# Minibinder substitutions against an ArsR family regulator

The starting design is a 67-residue minibinder with three helices, lying across strands, loops and the edge of a helix on its target, an ArsR family transcriptional regulator from the Rhizobium/Agrobacterium group. All structures and binding effects described here are computed, and none is measured.

Target sequence: MNSIAVDYEKLTREKARLVILQELAKQTNESLSSPFFDGALRLSAIYQDLPWVNQQIEYLRNLSAVKVLDVDEDVKIATLTDHGKRHLDREITIQGVQRPRRPGI

Starting binder sequence: SSSSAASFSAAEQAEVKAVFKDLLKKNYPERDDWDEMSDKLGDQYLALFKKQGIGVDAALARIRKKI

The two are predicted to dock like this:
């Protein structure tokens, strides 16, 4: 039995969702096409394919943390909402999304 | 794949970005930065199509389906 593997997958999804929000916050228009999250995700040791990343974006859309435009079969444009920004600012906690760390911690 | 023919002229890039702008205006009517959004997101989309070897006509057809 490997209970660590179960916890790891959940933690990985929660971390990826935070990384997605953080990457959007860096963008001038707070928007990014889904294939372009791969660099930030790999820097966080997350090595997942585009369908998996799109699932995390859809999760965030369902909780109103991002807006989503479907541009092509596998391409979503995610745009950060005020709700997602409040999670990044630690004003609220969005379920299933890792909490951001404070600067200098 | 004919990815060497996937270079986009300035006119083709402008056309893709104009269609993107229309999509953004329709879906984000509350924003006022559509020019900047379409410029940036259009460049990302063009780079993706260039990597995939997709020509401008196919790229435009896909975007226009969402309008």
């Amino acid at each position: 039995m490997n209970s660590i593997a179960v916890d790891y997958e959940k933690l990985t999804r929660e971390k990826a969702r935070l990384v997605i929000l953080q990457e959007l916050a860096k963008q001038t228009n707070e928007s990014l096409s889904s294939p372009f999250f791969d660099g930030a995700l790999r820097l966080s040791a997350i090595y997942q394919d585009l369908p998996w990343v799109n699932q995390q974006i859809e999760y965030l859309r369902n909780l109103s943390a991002v807006k989503v435009l479907d541009v092509d079969e596998d391409v979503k444009i995610a745009t950060l909402t005020d709700h997602g920004k409040r999670h990044l600012d630690r004003e609220i906690t969005i379920q299933g999304v890792q909490r951001p760390r404070r600067p200098g911690i | 794949s004919s990815s060497s023919a996937a270079s986009f002229s300035a006119a083709e890039q402008a056309e893709v970005k104009a269609v993107f702008k229309d999509l953004l205006k329709k879906n984000y009517p509350e924003r006022d930065d559509w020019d900047e959004m379409s410029d940036k997101l259009g460049d990302q989309y063009l780079a993706l199509f260039k990597k995939q070897g997709i020509g401008v006509d196919a790229a435009l057809a896909r975007i226009r389906k969402k309008i």

The binder's first helix rests F20 on target V71 and I77, and L23 and N27 on target L69. In the following loop, Y28 lies against target K67 and L69, E30 pairs with target K67, and R31 and D33 hydrogen-bond to target N29.

Along the second helix, E36 and M37 meet target N29, K40 reaches target Q27, and L41, Q44, Y45 and L48 cover target residues between S31 and F36 and between V71 and I77. From the third helix, R62 pairs with target D72, and K66 leans on target D70 and V71.

Each step makes one substitution in the current lead, the best binder so far, and is compared with it.

## Step 1: Position 30

Changing E to V at position 30 makes the design rank lower, so the starting design stays. The loop glutamate forms a salt bridge with target K67, which valine cannot do. Losing that charge pair is a plausible cause, but the variant cannot be placed reliably on the target, so its contacts are unknown.

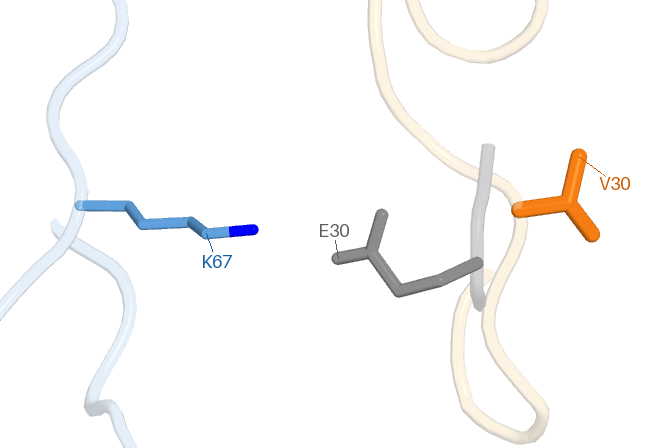
E to V at position 30 beside target K67, with the variant laid onto the earlier design's pose, the old side chain gray, the new one orange and the target residue blue. Each close-up shows one of several predicted models, with close polar atoms joined by dashes; the text goes by what most predictions agree on, which may be fewer bonds.

## Step 2: Position 41

With L to P at position 41, the design comes out far behind in the prediction. Leucine sits against target S31, L32 and I77, whereas the proline variant has no dependable binding pose. Proline lacks a backbone amide hydrogen, so it probably disturbs the second helix as well as removing that packing.

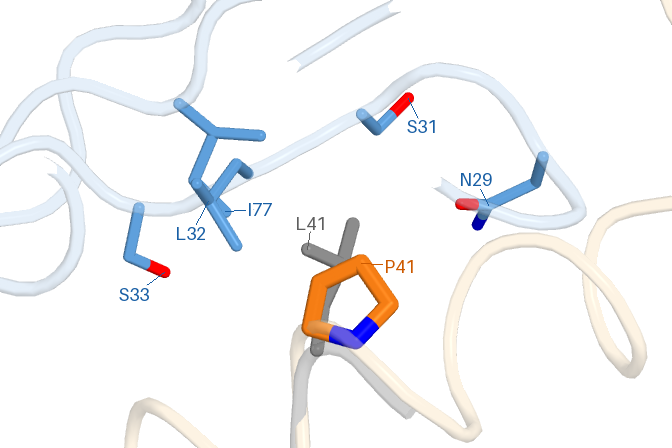
L to P at position 41, with target N29, S31, L32, S33 and I77.

## Step 3: Position 48

The calculation strongly favors L to Y at position 48, and this variant becomes the current lead. From the second helix, leucine reaches only target P35, while tyrosine also meets L50 and V75. The larger ring seems to fill this nonpolar patch better. Elsewhere, binder R62 gains a salt bridge with target D74 and binder I63 settles on target V71, while binder K40 loses target Q27 and binder L41 loses target S31.

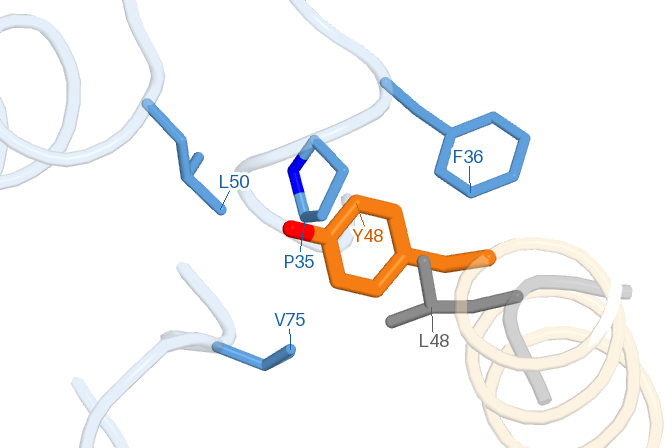
L to Y at position 48, with target P35, F36, L50 and V75.

## Step 4: Position 49

F to L at position 49 is expected to give a much stronger binder, and it is carried forward alongside Y48. The phenylalanine, on the second helix, only grazes target D72 and V75, and leucine makes no lasting contact, so direct contacts do not explain the gain. The smaller side chain may let its neighbors settle: binder Y45 and K66 gain packing against target D72, and binder K40 recovers its hydrogen bond to target Q27.

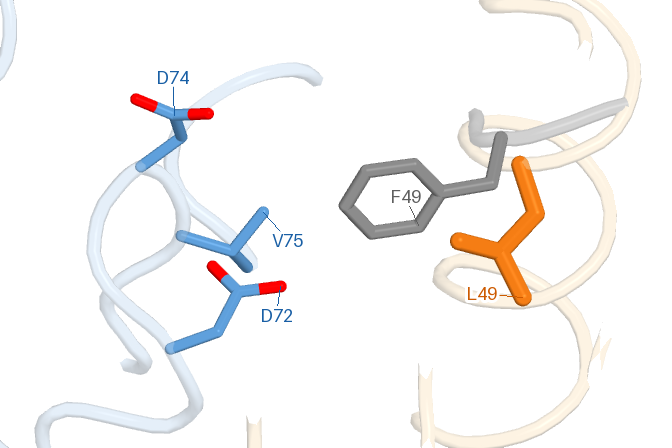
F to L at position 49, with target D72, D74 and V75.

## Step 5: Position 45

The substitution Y to L at position 45 ranks far lower and is dropped. Tyrosine, on the second helix, lies against target V71, D72 and V75 and hydrogen-bonds to D72. Leucine keeps the valines but loses the aspartate, suggesting that nonpolar packing alone is insufficient here. Binder R62 also loses its bridge to target D74, and binder I63 leaves target V71.

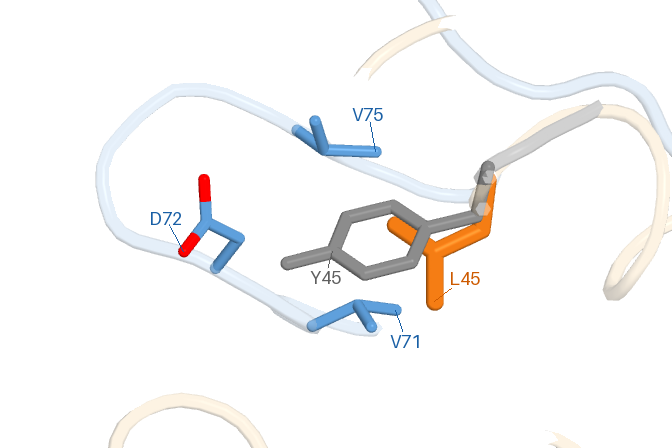
Y to L at position 45, with target V71, D72 and V75.

## Step 6: Position 63

I to L at position 63 is strongly disfavored by the calculation. Both isomers touch target V71 from the third helix, so that contact alone does not account for the result. Binder R62 loses its bridge to target D74 and binder K66 its packing on target D72, hinting that the different branching shifts the helix.

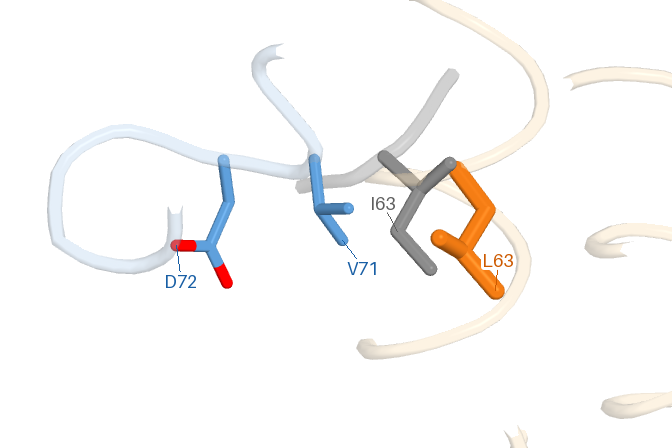
I to L at position 63, with target V71 and D72.

## Step 7: Position 45

A variant with Y to N at position 45 comes out behind in the prediction, so tyrosine remains. Asparagine only brushes target V71 and V75 and makes no hydrogen bond to target D72. Although polar, it is probably too short to stand in for tyrosine. Binder R31 also loses its bond to the backbone of target N29.

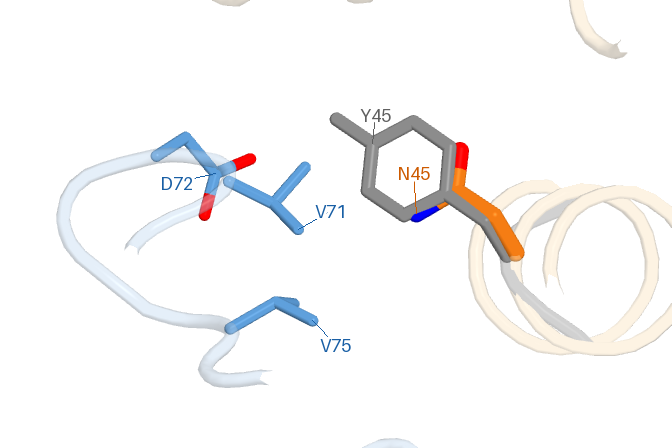
Y to N at position 45, with target V71, D72 and V75.

## Step 8: Position 63

With I to Y at position 63, the design is expected to be a weaker binder, and isoleucine is kept. Packing against target V71 fades to a glancing touch, and binder R62 and K66 stop packing against target D72. Together with step 6, this suggests that isoleucine's particular shape helps seat the third helix.

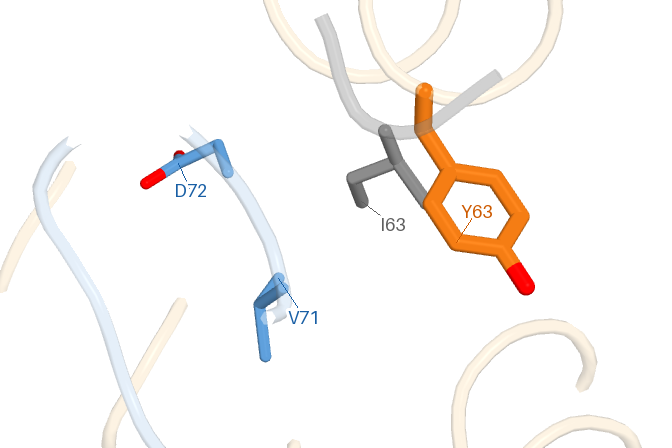
I to Y at position 63, with target V71 and D72.

## Step 9: Position 28

Y to Q at position 28 ranks far below the current lead. The loop tyrosine rests on target K67, whereas glutamine only skims target I77 and T79. A flat ring likely suits the lysine's hydrocarbon stem better than a flexible amide does. Binder L23 and L24 pick up target V71 and L69 respectively, while binder I63 loses target V71.

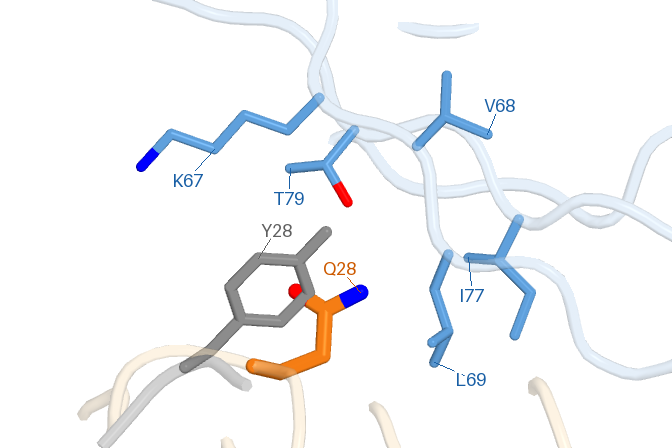
Y to Q at position 28, with target K67, V68, L69, I77 and T79.

## Step 10: Position 41

Changing L to M at position 41 leaves the ranking about the same, and leucine stays. Methionine keeps target L32 and I77 and adds target S31, while binder Q44 gains packing on target S33. Either of these nonpolar, helix-friendly side chains appears to serve, and the added contacts bring no clear predicted benefit.

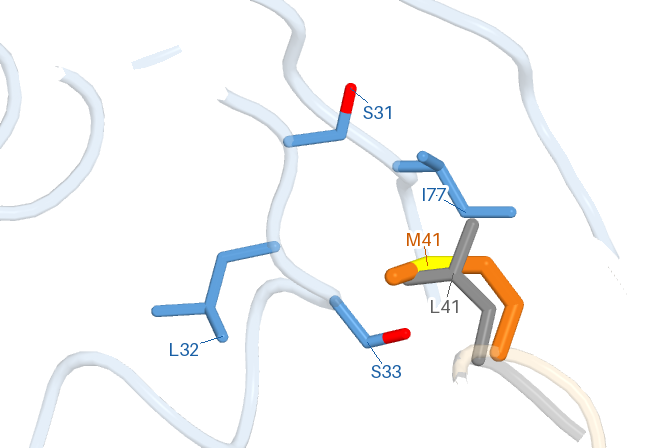
L to M at position 41, with target S31, L32, S33 and I77.

## Step 11: Position 66

K to H at position 66 comes out roughly level in the prediction and is not adopted. Lysine lies along target D70, V71 and D72, and histidine retains the aspartates. Neither forms a salt bridge, which may be why this third-helix site can spare a full positive charge.

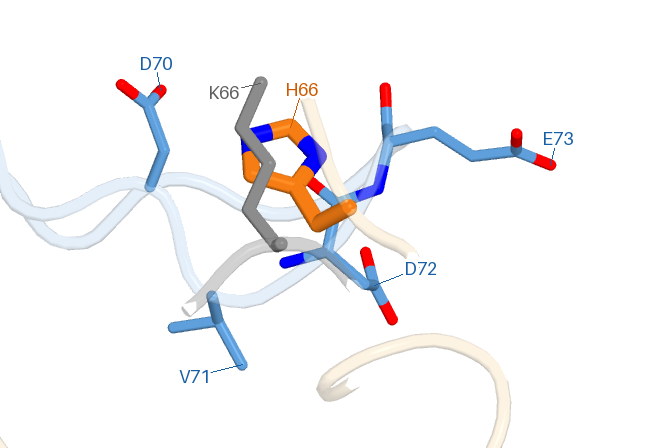
K to H at position 66, with target D70, V71, D72 and E73.

## Step 12: Position 48

The calculation heavily disfavors Y to D at position 48. Aspartate keeps target P35 but gives up L50 and V75, although binder L41 regains target S31. A short, charged side chain presumably covers this nonpolar patch poorly, and nearby target D74 may repel it. Tyrosine stays.

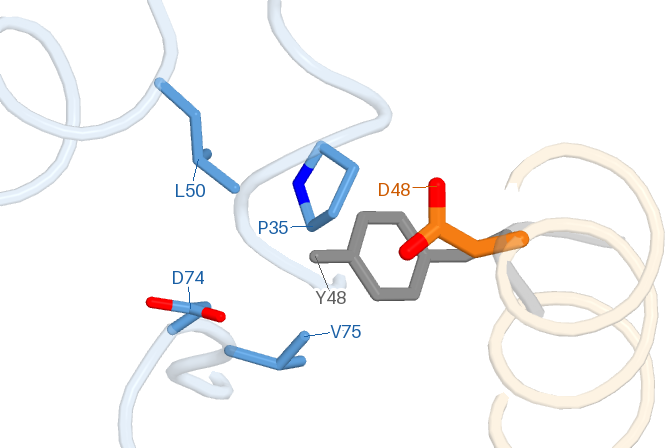
Y to D at position 48, with target P35, L50, D74 and V75.

## Step 13: Position 62

After R to N at position 62, the design ranks about where it did, and the current lead stands. Arginine forms salt bridges from the third helix to target D72 and D74, while asparagine hardly reaches D72. These bridges seem to add little, perhaps because water competes for the charges.

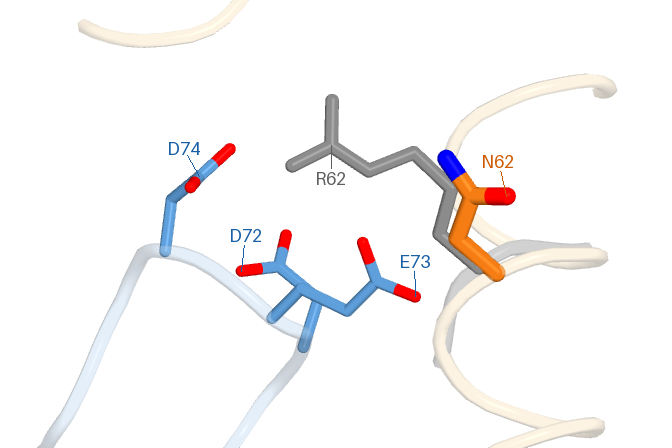
R to N at position 62, with target D72, E73 and D74.

## Step 14: Position 36

E to L at position 36 is expected to weaken binding and is set aside. Glutamate, on the second helix, makes only faint contact with target T28 and N29, and leucine has no consistent partner. The contacts leave this result unexplained, though an exposed position may simply suit a polar residue.

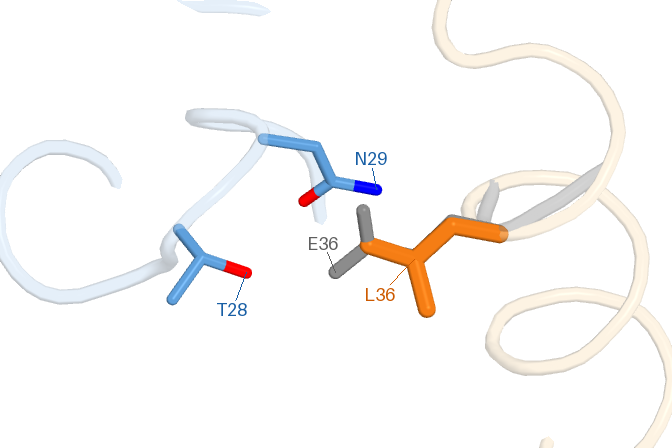
E to L at position 36, with target T28 and N29.

## Step 15: Position 54

The substitution I to K at position 54 ranks higher, joining Y48 and L49 in the current lead. The loop isoleucine has no stable contact with the target, whereas lysine forms a salt bridge with target D74, the likely source of the gain. Binder R62 gives up its own bridge to that aspartate, and binder R62 and K66 lose packing on target D72. Binder L23 and Q44 gain packing on target L69 and S33 respectively.

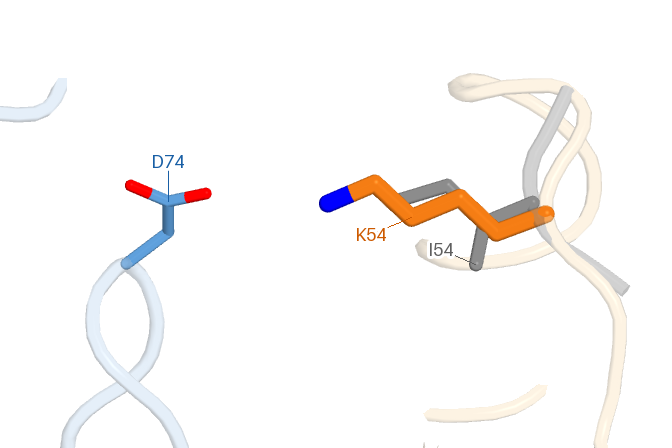
I to K at position 54, with target D74.

## Step 16: Position 44

Q to S at position 44 makes little difference to the prediction, so glutamine is retained. From the second helix, glutamine hydrogen-bonds to the backbone and side chain of target S33 and lies against target S33 and F36. Serine keeps only F36, which implies that those hydrogen bonds contribute little on balance.

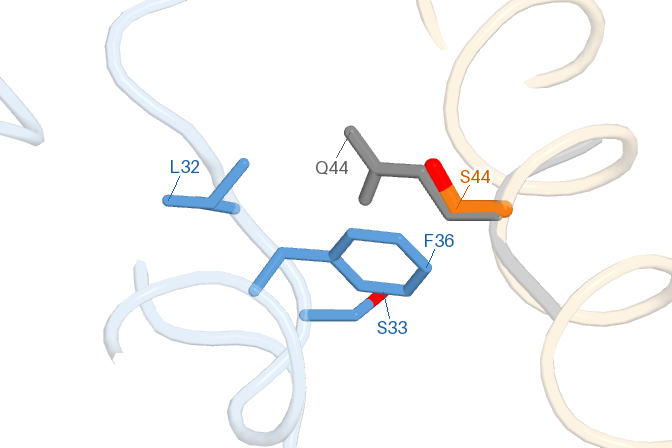
Q to S at position 44, with target L32, S33 and F36.

## Step 17: Position 44

The calculation neither favors nor disfavors Q to L at position 44, and the current lead is unchanged. Leucine also gives up target S33 and holds on to target F36, which binder Y48 now touches too. The site appears tolerant, with F36 contact common to every side chain tried.

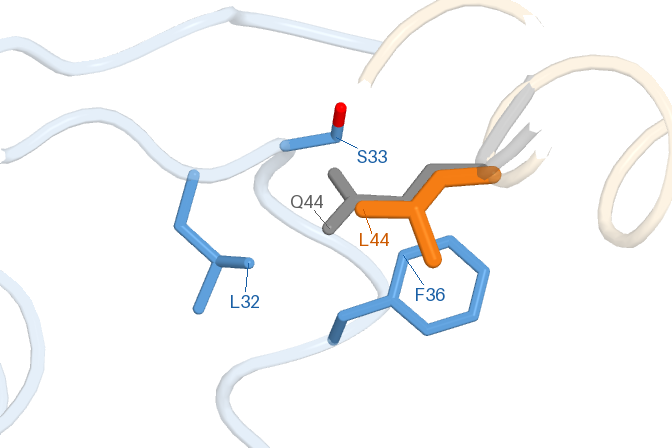
Q to L at position 44, with target L32, S33 and F36.

## Step 18: Position 45

With Y to R at position 45, the design ranks about even, and tyrosine is kept. Arginine loses target V71 and V75 but lies against target D72 and forms a salt bridge with it. Binder Y48 and R62 gain packing on target L50 and D72 respectively, binder Q52 hydrogen-bonds to target D74, and binder Q44 loses its bond to the side chain of target S33. Set beside leucine and asparagine, this suggests that a polar link to D72 matters, though the other new contacts may also compensate.

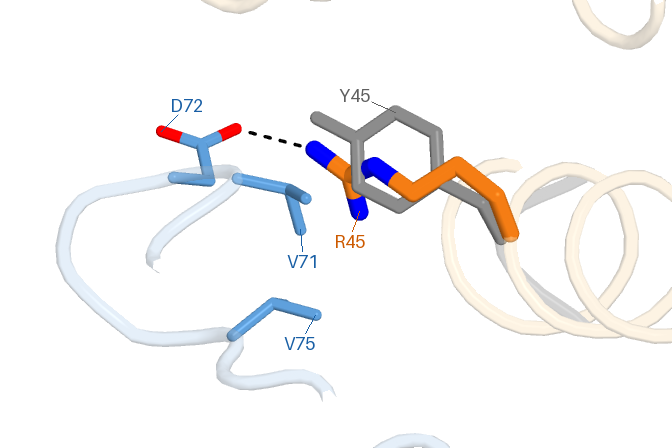
Y to R at position 45, with target V71, D72 and V75.

## The resulting design

The best design overall comes from step 15. It carries L to Y at position 48, F to L at position 49 and I to K at position 54. It ranks far above the start, and its interface is predicted with confidence.

Final binder sequence: SSSSAASFSAAEQAEVKAVFKDLLKKNYPERDDWDEMSDKLGDQYLAYLKKQGKGVDAALARIRKKI

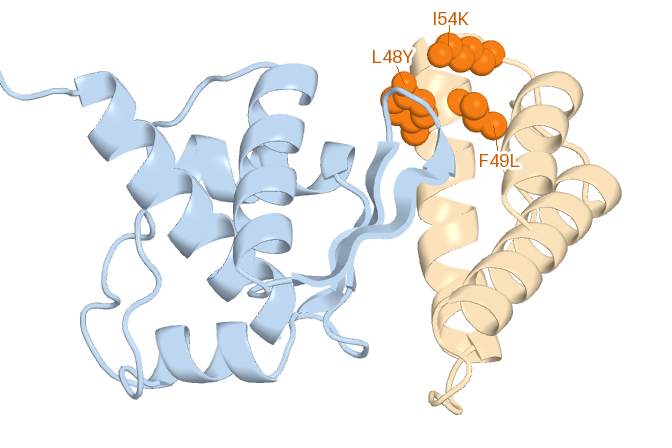
The whole final complex, with the target pale blue, the binder pale orange and the side chains that differ from the start as orange spheres.

## What this target wants from a binder

The predictions favor nonpolar cover over the target's strands and neighboring helices, with polar partners for its aspartates. On the binder, that means tyrosine at 48 over target P35 and V75, leucine or methionine at 41 against target L32 and I77, and isoleucine at 63 on target V71. Position 45 does best with a long side chain that can bond to target D72, either tyrosine or arginine, and position 54 with lysine facing target D74. Binder Y28 and E30 are favored beside target K67. Away from direct contact, leucine is preferred to phenylalanine at 49, and glutamate to leucine at 36.

Binder positions 44, 62 and 66 tolerate the substitutions tried, even where hydrogen bonds or salt bridges disappear. The predictions argue against proline at 41, aspartate at 48, side chains at 45 that cannot bond to target D72, reshaping the isoleucine at 63, and removing the ring at 28 or the acid at 30.